Changing a nanobody against a bacterial ankyrin repeat protein

The target, a bacterial ankyrin repeat domain-containing protein: MQNRELPPPIDPAVVREYVLNAHGDLARVEQLIAQEPRLVNAVWDWGGGDWESGLGAAAHTGRKEIARFLLAHGARIDLFAAAMLDQLEIVRATLEAFPSALHVPGPHGIPLLAHAKIGGADSVVAHLEALLSREEQ

The starting nanobody, numbered sequentially along its chain: QVQLVESGGGLVQAGGSLRLSCAASGSLFGIYDVGWYRQAPGKQRELVAAIKINLDTKYADSVKGRFTISRDNAKNTVYLQMNSLKPGDTAVYYCNLGGIIYGTNEDYWGQGTQVTVSS

The two are predicted to dock like this:
């Protein structure tokens, strides 16, 4: 073990800037990750417990290039990014194991289906709409 | 700063259609709720249609069923498809980006595009 003192936490202003720019600015995200690779899984609380990771920001805005960059750099995949990227097998398996996840919203209260729609994820959209339709019956 | 440029306005006969576009500069378009507003001479600016970051939409009663708003975050663009146009739709149409989720209170407005519907 190195000495038992941990490095200081990453500056909260840098975390906020990273998560904000993950909504659309690939070049800035690349710069920030190059300077501090440990940002890749950082999460920001926008207030009231509205937690968002960089991957989460890319997912609900449909920014596939940012999502793929972050995944290539060690971002932990989640249900919302999988839905945006049209990863049907991940979505199906997750909802089979944890059916209530269909109704758990992502950051900012954005539903799972909206992530699939903004990503143009046709197979996931069809799957989620079928599940939601069965519940209405 | 975000700059907005509306296009697609013009003169059209009643019953016709127009498609308005609003192109936004900058990389963070996806964090904003987007609205189309209109203002006729001597009237207050009114909301026509809005689309939120969660893709929920809202329409003024006077345009429901005739107008459709959509967004394309990859192109930093919002659209307003206007069908079955009436002389009462004559106005300058403005694109607006707004939202407070990310701790900003900034509103951005375009310069407007004229829509004129002749009878």
């Amino acid at each position: 073990m190195q000495n038992r003192e941990l490095p200081p936490p990453i500056d909260p202003a840098v975390v906020r800037e990273y998560v904000l720019n993950a909504h659309g600015d690939l070049a800035r995200v690349e710069q920030l990750i190059a300077q501090e690779p440990r940002l890749v899984n950082a999460v920001w609380d926008w207030g009231g417990g509205d937690w968002e990771s960089g991957l989460g920001a890319a997912a609900h805005t449909g920014r596939k290039e940012i999502a793929r960059f972050l995944l290539a750099h060690g971002a932990r995949i989640d249900l919302f990014a999988a839905a945006m990227l049209d990863q049907l097998e991940i979505v199906r398996a997750t909802l089979e194991a944890f059916p209530s996840a269909l109704h758990v919203p992502g950051p900012h209260g954005i539903p799972l289906l909206a992530h699939a729609k903004i990503g143009g994820a046709d197979s996931v959209v069809a799957h989620l709409e079928a599940l939601l339709s069965r519940e209405e019956q | 700063q975000v700059q907005l440029v509306e296009s697609g306005g013009g003169l059209v006969q009643a019953g016709g259609s127009l498609r308005l576009s609003c192109a936004a500069s900058g990389s963070l378009f996806g964090i904003y709720d987007v609205g189309w507003y209109r203002q006729a001479p001597g009237k207050q600016r009114e909301l026509v249609a809005a689309i939120k970051i969660n893709l929920d939409t809202k329409y003024a009663d006077s345009v429901k069923g005739r107008f459709t708003i959509s967004r394309d975050n990859a192109k930093n663009t919002v659209y307003l498809q206007m069908n079955s146009l009436k002389p009462g739709d004559t106005a300058v149409y403005y694109c607006n980006l707004g939202g407070i989720i990310y701790g900003t209170n900034e509103d951005y407005w375009g310069q407007g595009t004229q829509v004129t519907v002749s009878s």

All structures and binding effects here come from computation, and none has been measured.

Does Leu55Val, in the binder's CDR2, strengthen its hold on the target? No, predicted binding gets weaker. Leu55 packs against Lys117 and Ile118 on a target helix, whereas valine, one carbon shorter, only grazes the target's Pro111. The binder's Ile53 picks up the target's His60, but that apparently cannot make up for the lost reach. The starting design remains our template, the best so far.

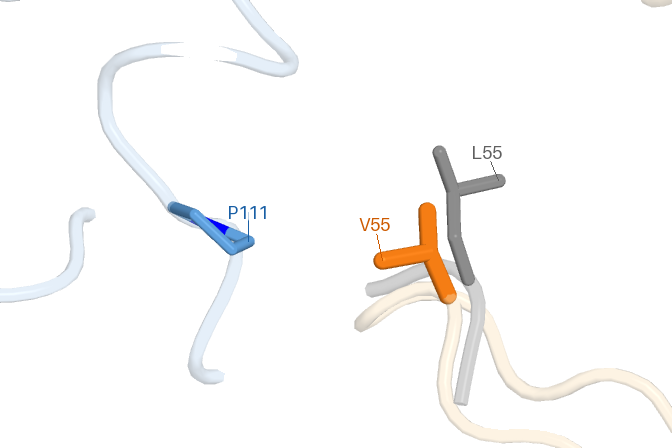
Leu55Val near the target's Pro111, with the old binder laid onto the new pose; in close-ups the old side chain is gray, the new one orange and target residues blue. These views use one predicted model apiece and draw its polar contacts as dashes; only those that persist from model to model count as bonds in the text.

What follows for target engagement from Gly30Gln, in CDR1? Engagement is predicted to be much weaker. Gly30 lies lightly against the target's His60, Thr61 and Arg63, and with glutamine there the binder has no reliable placement. Perhaps a side chain has no room, or the loop needs a backbone shape that glycine allows. We keep Gly30.

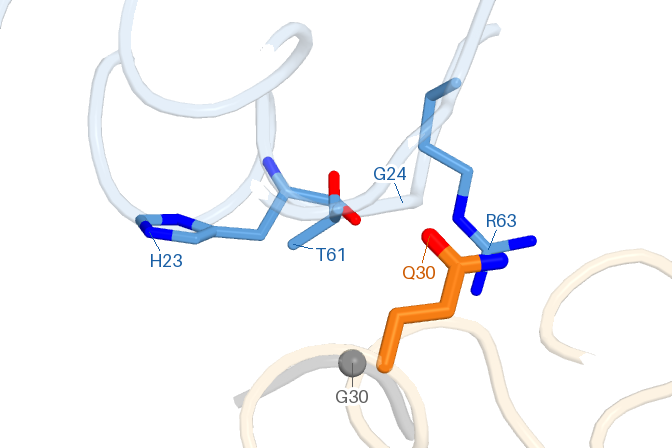
Gly30Gln laid onto the earlier design's pose, with the target's His23, Gly24, Thr61 and Arg63.

Suppose we introduce Ile101Leu and Thr104Val in CDR3. What happens to binding? Predicted binding increases. Ile101 packs against the target's His108, and leucine, which branches farther from the backbone, reaches Trp46 as well. Thr104 has no lasting contact, while valine brushes the target's Arg16 and Leu20. Both changes plausibly bring more nonpolar surface to the interface, though we cannot divide the credit. This candidate becomes the template.

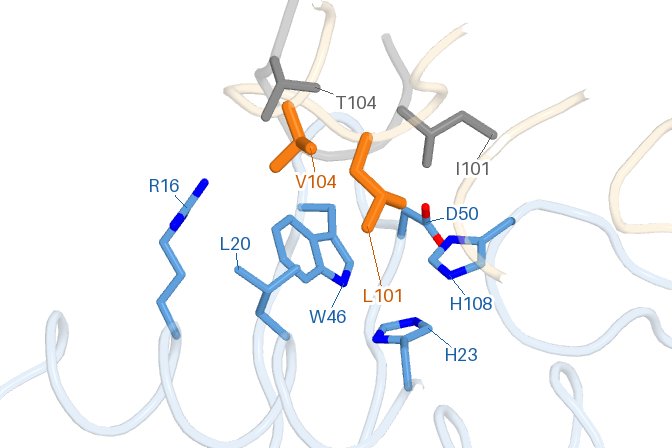
Ile101Leu and Thr104Val with the target's Arg16, Leu20, His23, Trp46, Asp50 and His108.

Do Ile53Thr and Leu55Gly, both in CDR2, tighten the binder's grip? No, modelled binding gets far weaker. In the template, Ile53 rests on the target's His108 and Ile110, and Leu55 on Lys117 and Ile118. With a smaller, polar side chain at one position and none at the other, no dependable pose emerges. Removing so much hydrophobic packing at once is the likely cause, and we keep neither change.

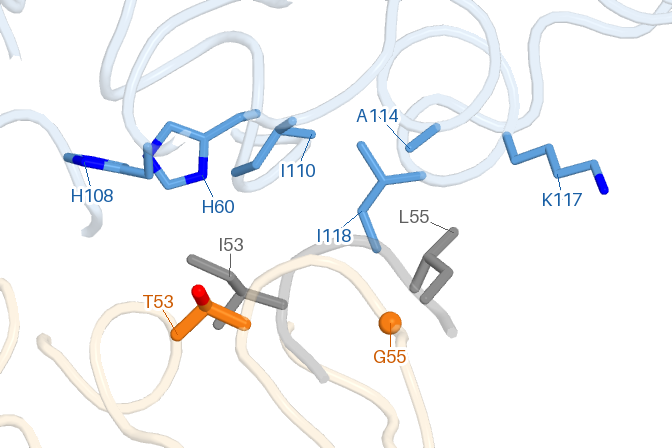
Ile53Thr and Leu55Gly with the target's His60, His108, Ile110, Ala114, Lys117 and Ile118.

What would you predict for Ser27Tyr with Leu28Ile, in CDR1? Probably weaker engagement. Tyrosine packs against the target's Asp25 just as serine does, and isoleucine keeps leucine's partners, the target's Leu20 and His23. The contacts therefore do not explain the decline. The template stays as it is.

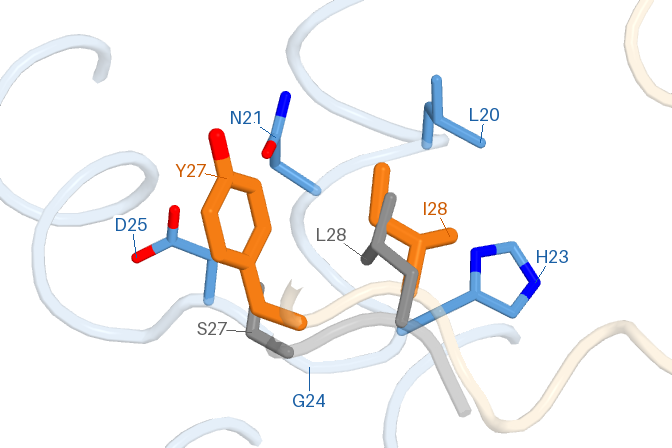
Ser27Tyr and Leu28Ile with the target's Leu20, Asn21, His23, Gly24 and Asp25.

If we combine Leu55Gly in CDR2 with Tyr102Gly in CDR3, what happens? Predicted binding decreases sharply. Gly55 gives up the packing on the target's Lys117 and Ile118, and the binder's Ile53 slips off the target's Ile110. Tyr102 only skims the target's Arg16 and Trp46 in this template, while glycine makes a backbone hydrogen bond to Arg16. The lost CDR2 packing seems the likelier cause, although the pair cannot prove it. Both changes are dropped.

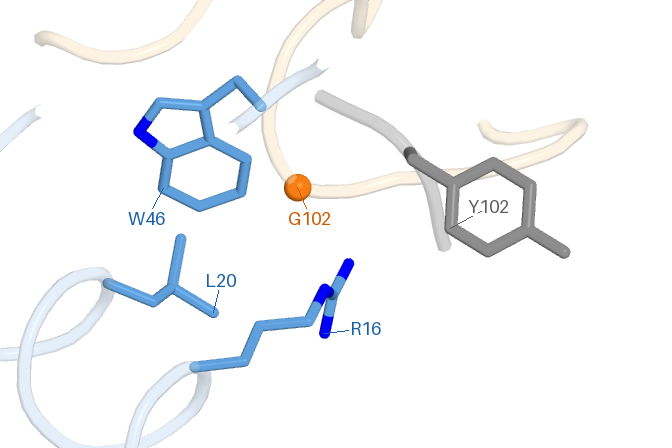
Tyr102Gly with the target's Arg16, Leu20 and Trp46, the old binder laid onto the new pose.

Does Ile53His together with Tyr102Phe strengthen the hold? No, binding is computed to be much weaker. Phenylalanine, lacking tyrosine's hydroxyl, settles against the target's Leu20, His23, Trp46 and His108. However, His53 keeps only Ile110 of isoleucine's two target partners, and the binder's Leu101 loses the target's Trp46. The polar histidine may suit its site poorly, or the phenylalanine may displace its neighbour. One residue can gain contacts while the whole design suffers, and we keep the template.

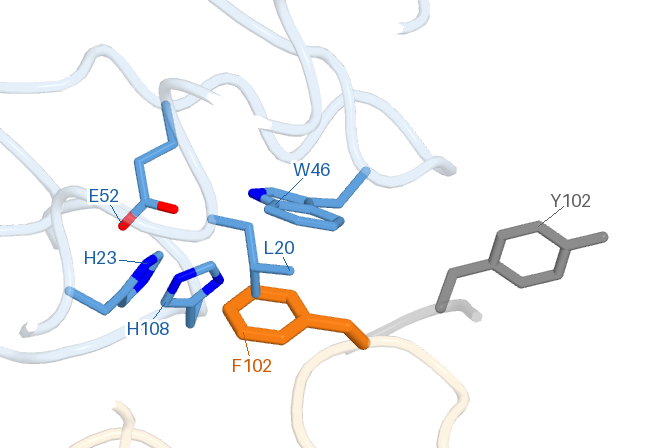
Tyr102Phe with the target's Leu20, His23, Trp46, Glu52 and His108.

What is the consequence of Tyr102Pro alone? Probably stronger engagement, by the prediction. Proline trades tyrosine's light touch on the target's Arg16 and Trp46 for no persistent contact at all. Yet the binder's Val104 now packs on the target's Leu20 and Trp46, while its Leu28 loses the target's His23 and its Leu101 loses His108. Proline restricts the backbone, so it may shape CDR3 in a way that presents Val104 better. This candidate is the new template.

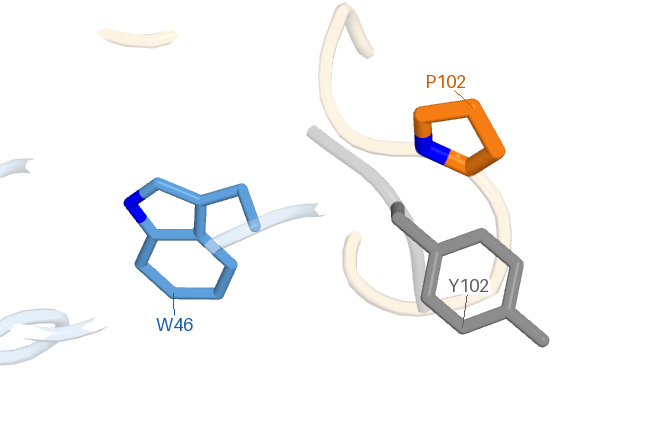
Tyr102Pro beside the target's Trp46.

Now take Leu28Gln in CDR1. What happens to binding? The model has it decreasing steeply. Leu28 packs against Leu20 on a target helix, and glutamine exchanges that for a hydrogen bond to the target's Asn21. The binder's Ser27 also loses the target's Gly24. An amide can bond to water just as well, so the new bond probably repays little of the lost hydrophobic contact. Leu28 stays.

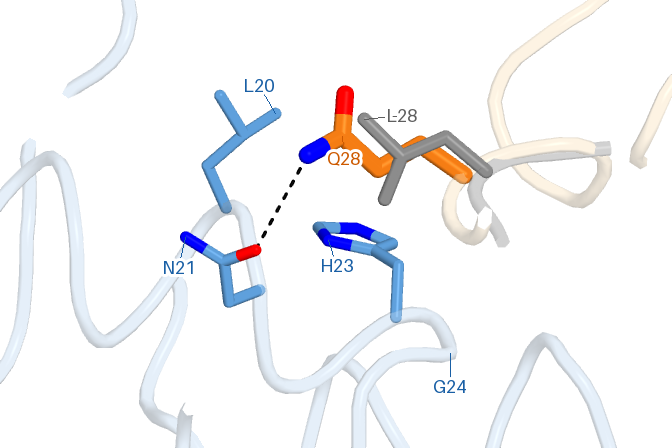
Leu28Gln with the target's Leu20, Asn21, His23 and Gly24.

Do Leu28Gly and Ile31Leu, both in CDR1, help the binder hold on? No, predicted binding gets weaker. Leu31 keeps isoleucine's packing on the target's His23 and adds His108. But Gly28 leaves the target's Leu20 and merely grazes His23, and the binder's Val104 comes off Leu20 too. Uncovering that nonpolar side chain plausibly outweighs the gain, though neither change is isolated here. Neither is carried forward.

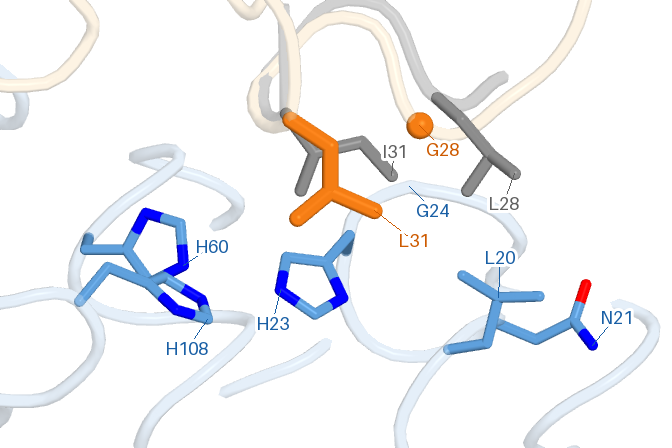
Ile31Leu and Leu28Gly with the target's Leu20, Asn21, His23, Gly24, His60 and His108.

What should we expect from Asn54Asp with Leu55Gly, in CDR2? Engagement is expected to weaken. Aspartate packs on the target's Ile110 as asparagine does, while Gly55 again abandons Lys117 and Ile118. Elsewhere, the binder's Leu28 gains the target's Asn21 and His23, and Leu101 regains His108, but Ser27 loses Gly24 and Val104 loses Trp46. The result fits a need for leucine's reach at position 55, though the new charge may also matter. The template holds.

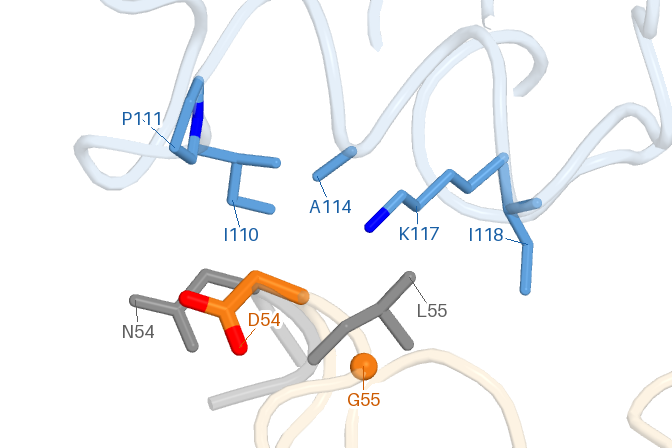
Asn54Asp and Leu55Gly with the target's Ile110, Pro111, Ala114, Lys117 and Ile118.

Suppose we put Gly30Arg in CDR1 and Ile53Lys in CDR2. How does binding respond? Predicted binding drops a long way. Gly30 sits close to the target's His60 and Thr61, and Ile53 packs on its His108 and Ile110. With long, positive side chains at both positions, the model cannot place the binder with confidence. Arginine may crowd its site, and lysine brings charge to a spot that suits a hydrocarbon. Either could suffice, and we keep neither.

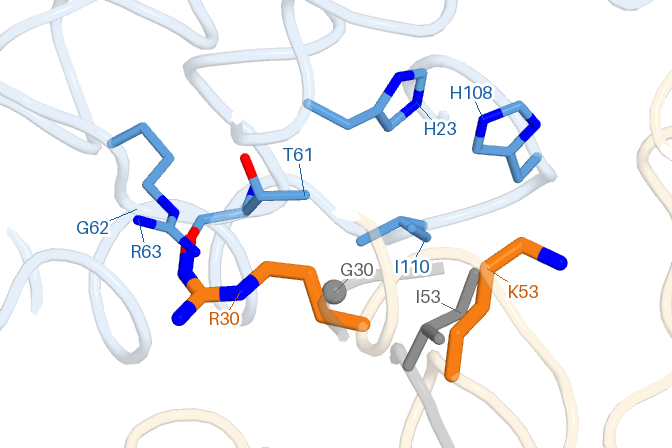
Gly30Arg and Ile53Lys with the target's His23, Thr61, Gly62, Arg63, His108 and Ile110.

Do Gly98Lys and Asn105Asp, in CDR3, strengthen the hold on the target? Yes, they strengthen predicted binding. Neither position touches the target steadily, before or after. Elsewhere, the binder's Ser27 gains a backbone hydrogen bond to the target's Arg63, Leu28 regains His23 and Leu101 regains His108. Meanwhile its Ser27 loses the target's Gly24, Ile100 loses His108 and Val104 loses Trp46. The opposite charges might steady the loop, but the contacts do not establish a cause. Both changes enter the template.

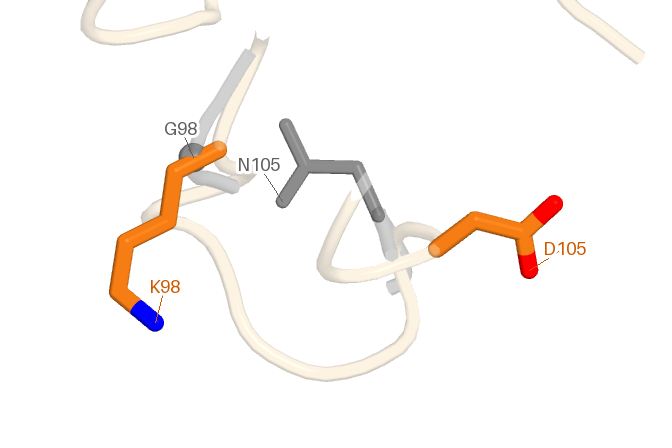
Gly98Lys and Asn105Asp, with no target residue close enough to draw.

What does Lys52Gly, in CDR2, mean for engagement? Probably no real change in the modelled complex. Neither lysine nor glycine makes a lasting contact with the target, so this side chain seems to contribute little, even though it is next to the binder's Ile53. The template keeps Lys52.

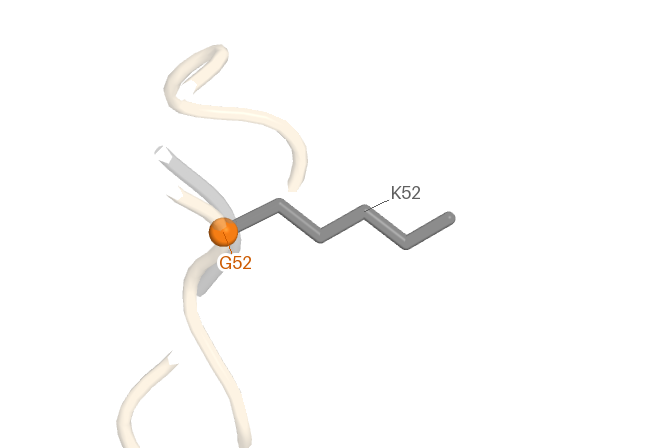
Lys52Gly, with no target residue within drawing range.

Say we introduce Leu28Tyr in CDR1 and Ile53Phe in CDR2. What happens to binding? Computed binding decreases greatly. Leu28 fits against the target's Leu20 and His23, and Ile53 against its His108 and Ile110, but with aromatic rings in their places no convincing pose is found. At least one ring may be too bulky or too flat for its site, so hydrophobic character alone appears insufficient. We leave both out.

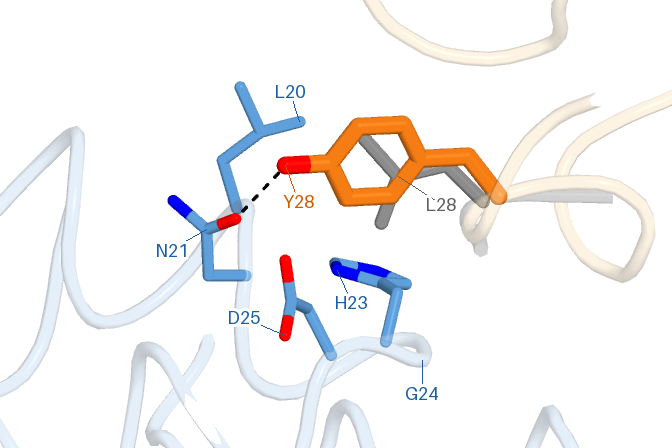
Leu28Tyr with the target's Leu20, Asn21, His23, Gly24 and Asp25.

Do Gly30Leu in CDR1 and Gly103Ala in CDR3 improve the grip? No, predicted binding gets far weaker. Gly30 lightly touches the target's His60 and Thr61, and Gly103 its Arg16, and replacing both leaves the binder without a trustworthy pose. Polar, charged and nonpolar residues at position 30 have now all accompanied this result, which points to space or backbone shape. The effect of Ala103 cannot be separated out. Both glycines stay.

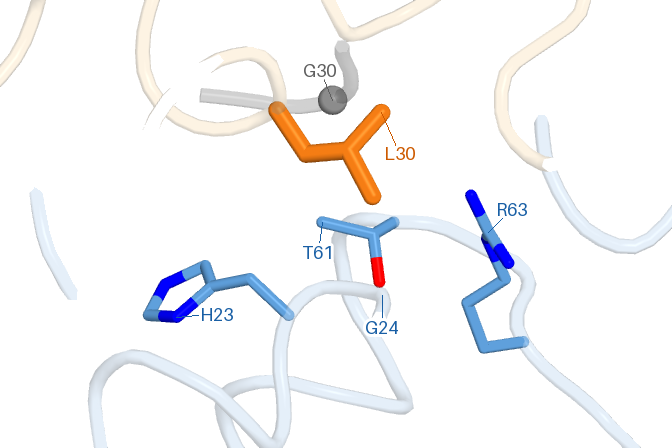
Gly30Leu with the target's His23, Gly24, Thr61 and Arg63.

What would you predict for Glu106Asp, in CDR3? Engagement is predicted to stay about where it is. The change keeps the negative charge and shortens the side chain by one carbon, and neither residue has a steady partner on the target. The template keeps Glu106.

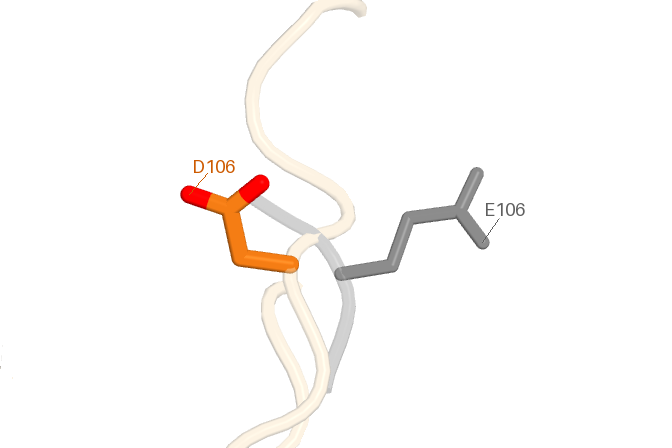
Glu106Asp, with no target residue near enough to show.

The best design overall carries Gly98Lys, Ile101Leu, Tyr102Pro, Thr104Val and Asn105Asp, all in CDR3. It is predicted to bind far better than the starting nanobody, and its modelled interface is confident.

Its sequence: QVQLVESGGGLVQAGGSLRLSCAASGSLFGIYDVGWYRQAPGKQRELVAAIKINLDTKYADSVKGRFTISRDNAKNTVYLQMNSLKPGDTAVYYCNLKGILPGVDEDYWGQGTQVTVSS

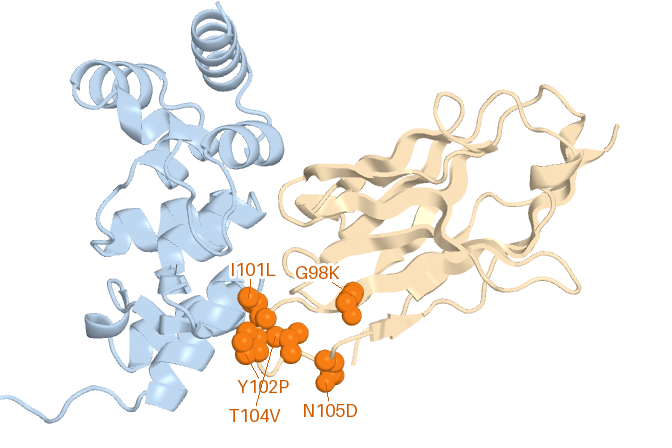
The whole final complex, with the target pale blue, the binder pale orange and the side chains that differ from the start as orange spheres.

So what does this target want from a binder? The predictions favor medium-sized aliphatic side chains at the main packing sites: the binder's Leu28 on the target's Leu20 and His23, Ile31 on His23, Ile53 on His108 and Ile110, Leu55 on Lys117 and Ile118, and Leu101 on Trp46 and His108. They favor proline at binder position 102, which in the final model packs on the target's Trp46 and makes a backbone hydrogen bond to Arg16. Val104, Lys98 and Asp105 also belong to the favored CDR3, though each arrives as half of a pair.

Polar residues complete the modelled interface. The binder's Ser27 rests on the target's Asp25, and Asn54 on Ile110. The target's Arg63 forms hydrogen bonds with the backbones of the binder's Ser27 and Asn73 and with Asn76, while Asn73 also bonds to the backbone of the target's Thr61. These two framework asparagines are never varied, so their importance is untested.

The predictions argue against adding a side chain at binder position 30, shortening Leu55 or making position 28 polar. Every candidate that replaces Leu28 or Ile53 fares worse, whether with a smaller, polar or aromatic residue, although most of those changes come in pairs. Positions 52 and 106 tolerate the one change tried at each, with no predicted gain.